The starting design was an 83-residue helical minibinder that laid its first and fourth helices against a bacterial host attachment protein.

Target: MKKAGIWIDSQKAWIYTLENSDEEFEQVISEVEDTRVGGGYGGATPYGPQVANPDDKIMNRRDHQFNRFFENVSNKLKGTNEVLIEGPAEAKIGLMKFIKELSALRDVQLEMRTADKLTENQFRAEVKDYFDKK

Starting design: DFFKIIIRLDELFHNAIYKGDHDDFKDFLEKLKKSFDVTDEIKDQIDKVIKAFDDYIKNGGAKEYKDKLQKAQNQLIVLLLRQ

Predicted structure:
């Protein structure tokens, strides 16, 4: 049985995979733009042109960036039977929704938890504890 | 818009567990339960979350009760996502 814990925010995801005695840690870096910065090179300031709807263009680009981020994370979950997703904000909800729509992962036992910021060692410990307690 | 409601609910839940802002979370759940847009199934799950939260507080935030609360909250979010 292959099991994975994921800690995710808008900037990165940590993936800790357990299979028998094997353990693997991976990191996926997000390219999702910070909304507080206005989307960087493609974004306007919040008080840009009055006639356009620039927030819709920023949100659409952000949606595509999240989908790519979630796809990259999901690609690491091939063959996984159980997944715990945790995180401090909305990224964990987006990832859960994304995974539930994937045919390749339709049989995955998926649970989501709210979590604060963790060190890598704290994350690894929580994932092992979650899957050991049954 | 249920997605915005889900995001706000998660934020209040995080604040309740990690910042001690207990009343805002429960107040939001009670308002949601009275909404025209929620089903009886969702109302029942909200009651389960409130009960699990009260138990969590009564037991000093013990891990067993935190785990039960997280499961109840996860189920509520799943139900809301299906709307």
């Amino acid at each position: 049985m292959k099991k994975a814990g994921i800690w995710i925010d808008s900037q990165k995801a940590w993936i800790y995979t357990l299979e028998n005695s094997d353990e693997e840690f991976e990191q996926v870096i997000s390219e999702v733009e910070d909304t507080r910065v206005g989307g960087g090179y493609g974004g306007a300031t919040p008080y840009g042109p009055q006639v356009a709807n620039p927030d819709d263009k920023i949100m659409n680009r952000r949606d595509h960036q999240f989908n790519r981020f979630f796809e990259n994370v999901s690609n690491k979950l091939k063959g996984t039977n159980e997944v715990l997703i945790e995180g401090p904000a909305e990224a964990k909800i987006g990832l859960m929704k994304f995974i539930k729509e994937l045919s390749a992962l339709r049989d995955v036992q998926l649970e989501m938890r709210t979590a604060d910021k963790l060190t890598e060692n704290q994350f690894r410990a929580e994932v092992k504890d979650y899957f050991d307690k049954k | 818009d249920f997605f915005k409601i889900i995001i706000r609910l998660d934020e209040l839940f995080h604040n309740a567990i990690y910042k001690g802002d207990h009343d805002d979370f429960k107040d939001f759940l009670e308002k949601l339960k009275k909404s025209f847009d929620v089903t009886d199934e969702i109302k029942d799950q909200i009651d389960k979350v409130i009960k699990a939260f009260d138990d969590y507080i009564k037991n000093g935030g013990a891990k067993e009760y935190k785990d039960k609360l997280q499961k109840a909250q996860n189920q509520l979010i799943v139900l809301l996502l299906r709307q």

Helix 1 lay across the target's I93 and reached the loop around its D116. Helix 4 followed the target's strand from E111 to T114, with salt bridges to E111, D129 and K133. Every structure and effect described here came from a prediction, and no binding was measured. Each design was compared with its parent, the best design up to that point.

The first design combined D10P and N74R. The binder's D10 had formed a salt bridge with the target's K92, hydrogen-bonded to T114 and touched I93. Its N74 had rested against the target's E111 and M112, hydrogen-bonding to the M112 backbone. Predicted affinity decreased sharply, and the model found no reliable placement for the binder. Proline probably disrupted helix 1, although the arginine may have contributed too.

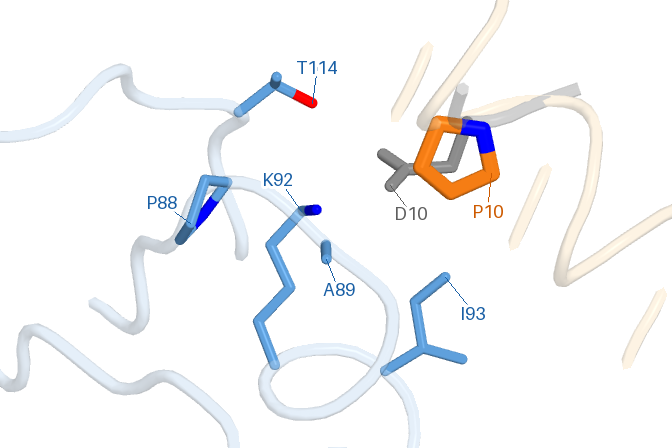
D10P, with the variant laid onto the parent's pose, showing the old side chain in gray, the new one in orange and target residues including K92, I93 and T114 in blue. The close-ups each come from a single predicted structure, whose polar contacts are dashed; the text goes by what most predictions agree on, which may be fewer bonds.

H22A changed a helix 2 residue that had no lasting contact with the target. The design scored level with the parent. Alanine made no contact either, which suggests the position lay outside the interface.

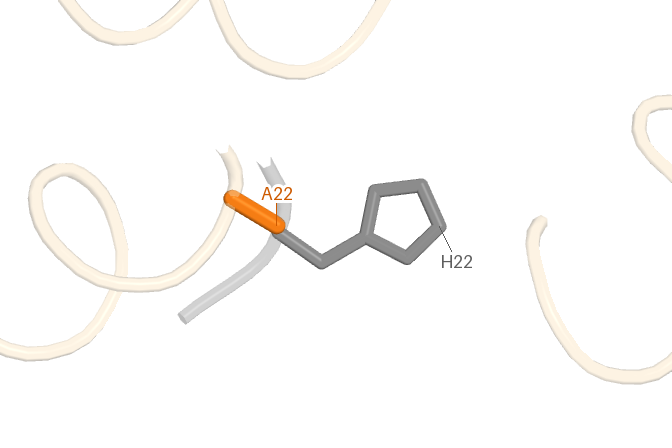
H22A, with no target residue near enough to draw.

Q75R replaced a helix 4 glutamine that did not engage the target. Predicted affinity was essentially unchanged. Even the longer arginine found no steady partner, so the added charge apparently had little to act on.

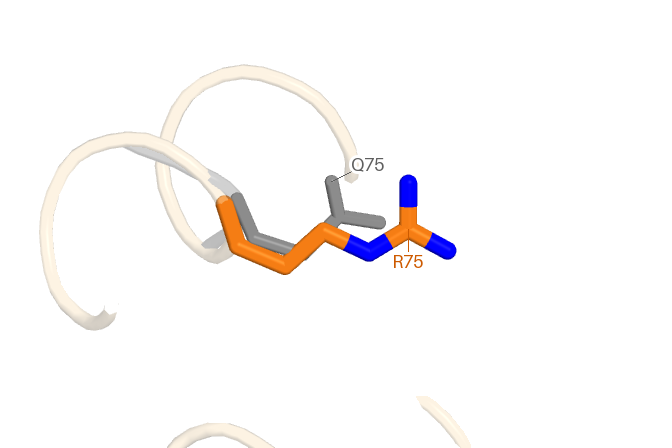
Q75R, with no target residue within drawing range.

In H14M, the outgoing histidine had touched the target's P88 and T114 and hydrogen-bonded to D116. This design was predicted to bind more weakly. Methionine lay against the target's T114 and D116 but lost P88 and the hydrogen bond, and the binder's K63 and K71 lost their salt bridges. This polar spot probably suited a ring that could both fill space and donate a hydrogen bond.

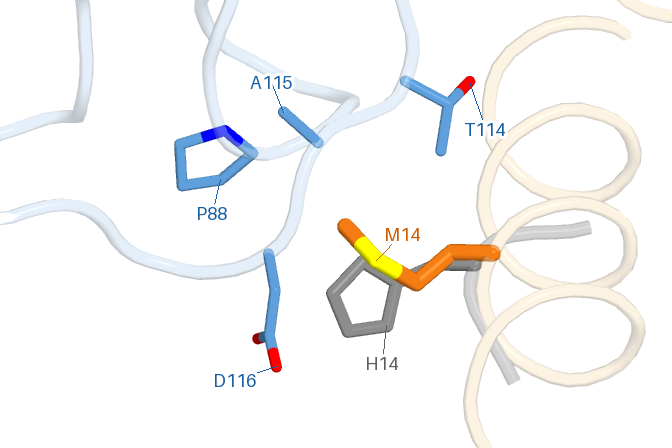
H14M beside the target's P88, T114, A115 and D116.

Q70R altered a glutamine that lay along the target's R113 and hydrogen-bonded to the backbone of T114. The design scored far below the parent. Arginine kept both contacts but brought its positive charge close to that of R113, and the binder's K63 and K71 salt bridges disappeared. Repulsion and extra bulk may have unsettled helix 4.

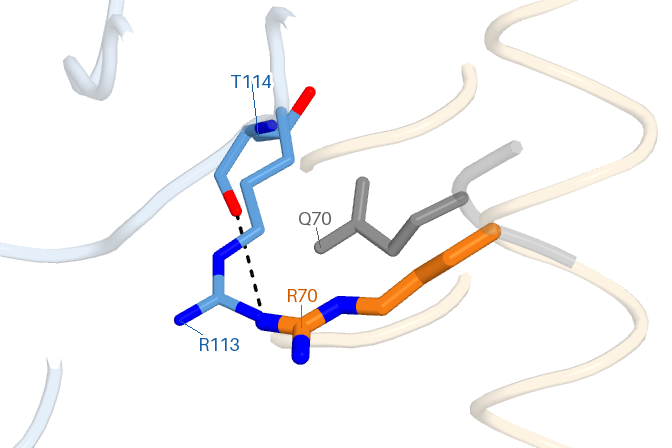
Q70R with the target's R113 and T114.

The binder's K63, changed next in K63N, had paired with the target's D129 while sitting near its K133. The change was computed to be neutral. Asparagine made no consistent contact, so giving up an attraction and a repulsion together may have cancelled out.

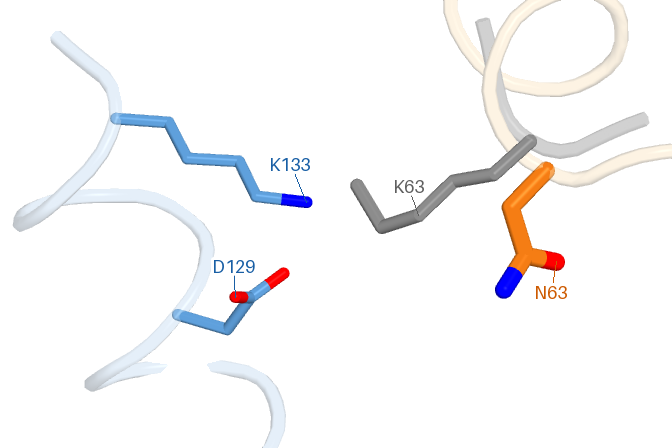
K63N with the target's D129 and K133.

Q70I returned to the glutamine that touched the target's R113 and bonded to its T114 backbone. Predicted affinity fell steeply. Isoleucine still touched R113, but the backbone bond was gone, as were the binder's D10 hydrogen bond and its K63 and K71 salt bridges. A branched, nonpolar side chain may have fitted poorly against this polar stretch of strand.

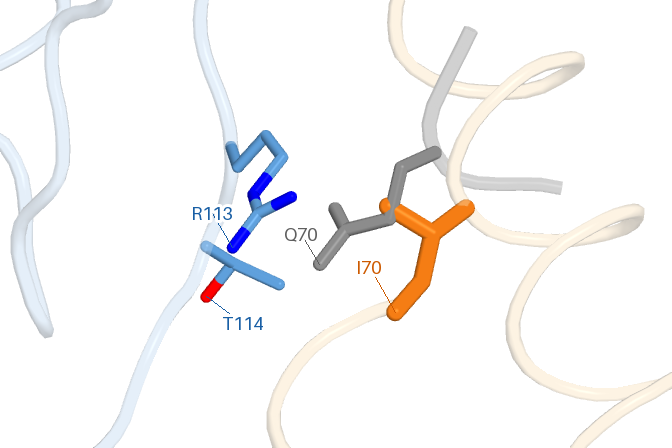
Q70I next to the target's R113 and T114.

I7V trimmed a helix 1 isoleucine that had leaned on the target's E90 and I93. The design scored about the same as the parent. Valine kept only the E90 contact, suggesting that this position's contact with I93 was dispensable.

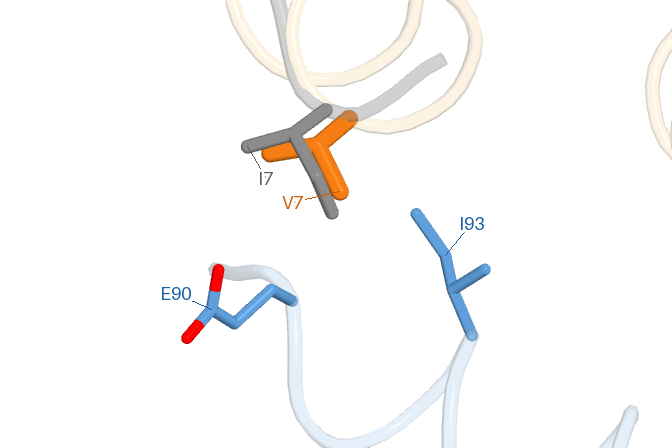
I7V with the target's E90 and I93.

I77W enlarged a helix 4 residue that sat against the target's M112. This was computed to be unfavorable. Tryptophan reached the target's R113 as well as M112, and the binder's L81 picked up the target's M96, but the binder's N74 no longer nestled against M112. The large ring may have displaced its neighbors, offsetting the extra contact.

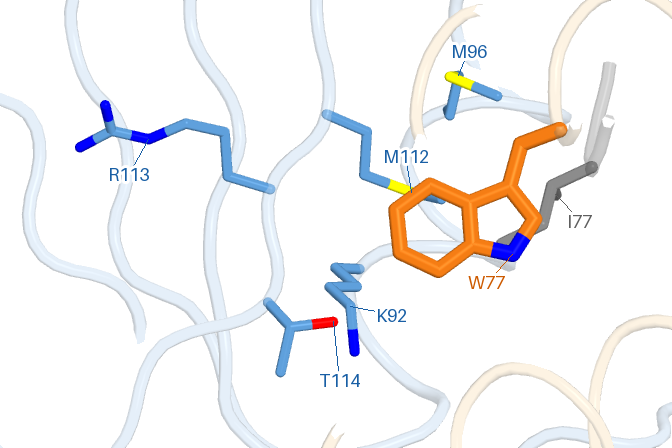
I77W among the target's K92, M96, M112, R113 and T114.

Another design paired Y18W with Q70I. The tyrosine had covered the target's T114, A115 and D116, and the glutamine had touched R113; both had hydrogen-bonded to the T114 backbone. The pair was predicted to bind more weakly than the parent. Tryptophan kept A115 and D116, isoleucine kept R113, and both backbone bonds were lost. The binder's H14 replaced D10 as a hydrogen-bond partner for T114. Since Q70I alone had fared worse, the loss could not be pinned on tryptophan.

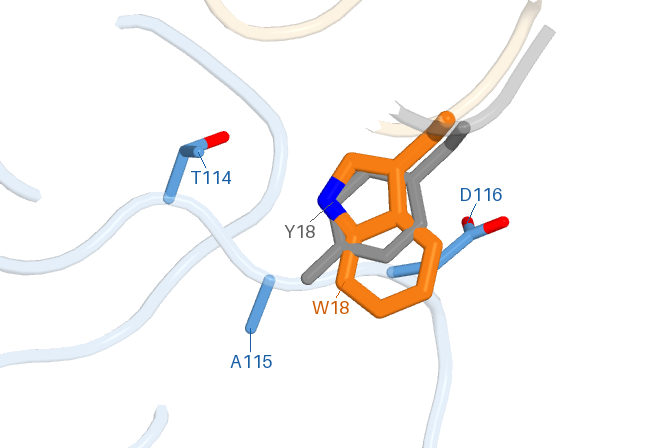
Y18W with the target's T114, A115 and D116.

D10T exchanged the aspartate that had bridged to the target's K92, bonded to T114 and touched I93. Predicted affinity decreased. Threonine touched the target's A89 and I93 but made neither polar interaction. On helix 4, the binder's Q70 and L81 gained contacts, while K71 lost its salt bridge and N74 its backbone bond. The missing negative charge beside the target's K92 was a likely cause.

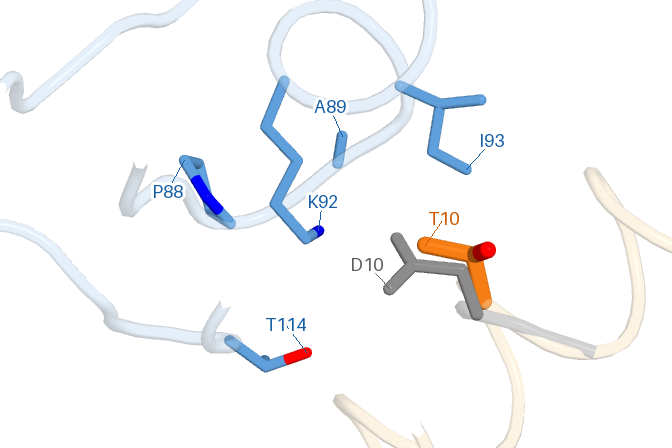
D10T with the target's P88, A89, K92, I93 and T114.

E11R and Q70N were then made together. The glutamate had no regular partner on the target, while the glutamine had its R113 contact and T114 backbone bond. The design scored above the parent, and both changes were carried forward. Arginine showed no steady contact in this model, and asparagine touched the target's R113 without the backbone bond, so that bond was evidently not essential. The binder's H14 took over from D10 in bonding to T114, and its N74 eased off the target's M112. These contacts did not explain the gain. A compact polar residue at 70 may have fitted better, or a positive charge at 11 may have suited the target's nearby E90, but neither change was tested alone.

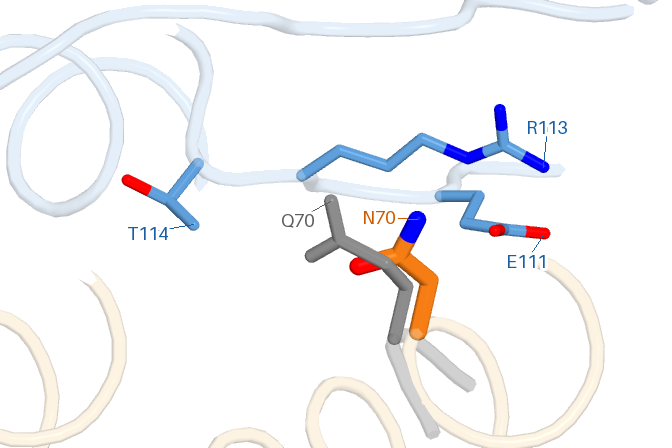
Q70N with the target's E111, R113 and T114.

L81N replaced a leucine near the end of helix 4 that, in the new parent, rested on the target's K97. The design was predicted to bind more weakly. Asparagine only grazed the target's M96, K97 and K100, perhaps making a poorer partner than leucine for the nonpolar stem of the lysine in this parent.

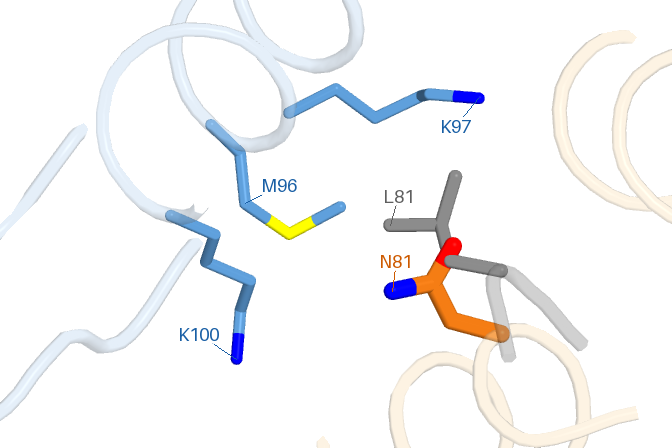
L81N near the target's M96, K97 and K100.

N74F changed the asparagine that touched the target's E111 and hydrogen-bonded to the backbone of M112. Predicted affinity increased, and this design became the parent. The phenylalanine ring spread over the target's M96, L110, E111 and M112. Covering that largely hydrophobic patch probably outweighed the lost hydrogen bond. The binder's D67 also switched its salt bridge from the target's R113 to K133, and the binder's K71 was no longer close to the like-charged target K134.

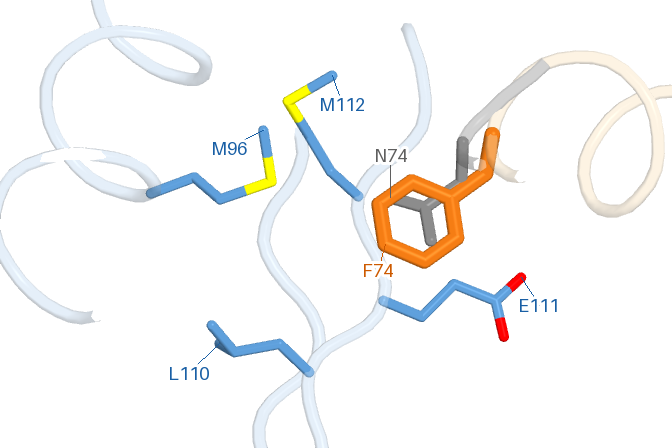
N74F against the target's M96, L110, E111 and M112.

F3W and L81N came next as a pair. The phenylalanine had lain against the target's I93 and K97, while the leucine now only brushed M96 and K97. Together they left predicted affinity about where it was. Tryptophan kept the same partners, and asparagine hydrogen-bonded to the target's K97, which may have made up for a leucine contact that was already faint.

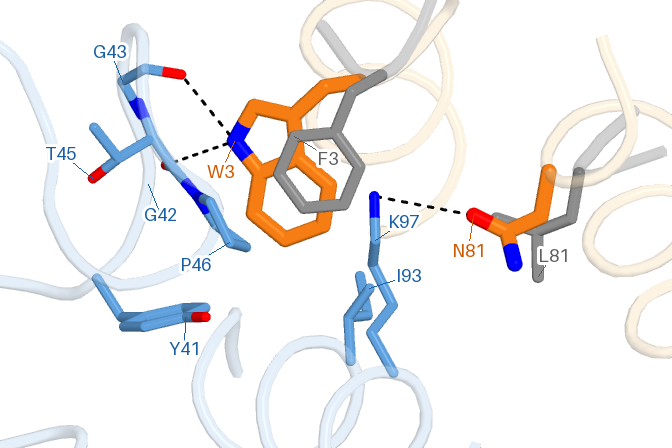
F3W and L81N with target residues including P46, I93 and K97.

F3W was also tried alone, again replacing the ring that touched the target's I93 and K97. It scored on a par with the parent. Tryptophan held both contacts, while the binder's Y18 gained the target's T114 and the binder's I7 lost I93. The larger ring seemed to add little, which implied that L81N had also been roughly neutral in the preceding design.

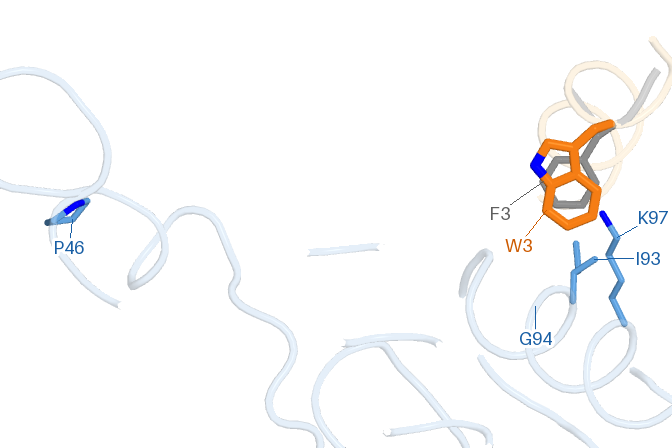
F3W with the target's P46, I93, G94 and K97.

The best design overall carried E11R, Q70N and N74F, and was predicted to bind far more tightly than the start. In its model, the binder's R11 did form a salt bridge with the target's E90.

Final design: DFFKIIIRLDRLFHNAIYKGDHDDFKDFLEKLKKSFDVTDEIKDQIDKVIKAFDDYIKNGGAKEYKDKLNKAQFQLIVLLLRQ

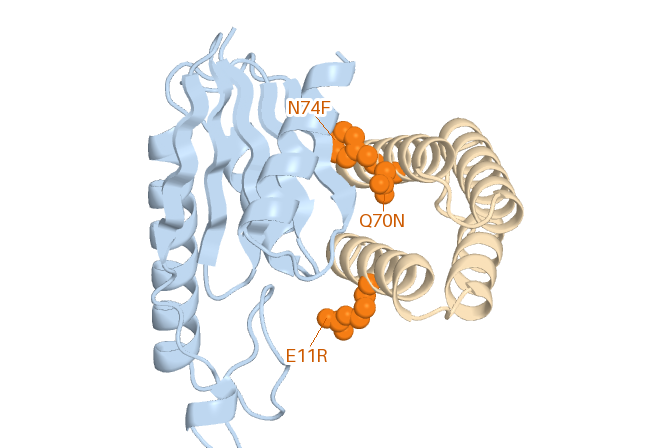
The final complex, with the target in pale blue, the binder in pale orange and the side chains that differ from the start as orange spheres.

For this target, the predictions favor a binder that combines hydrophobic cover with well-placed polar groups. On helix 4, they favor phenylalanine at 74 over the target's M96, L110 and M112, with isoleucine rather than tryptophan at 77. Beside the target's R113, position 70 did best with a neutral polar side chain, namely asparagine accompanied by arginine at 11. On helix 1, they favor aspartate at 10 for the target's K92 and histidine at 14 near its T114 and D116. Either aromatic tried at 3 served against the target's I93 and K97, and binder positions 7, 22, 63 and 75 tolerated the changes made there. The things to avoid are arginine or isoleucine at 70, removing the charge at 10, methionine at 14 and, probably, proline within helix 1.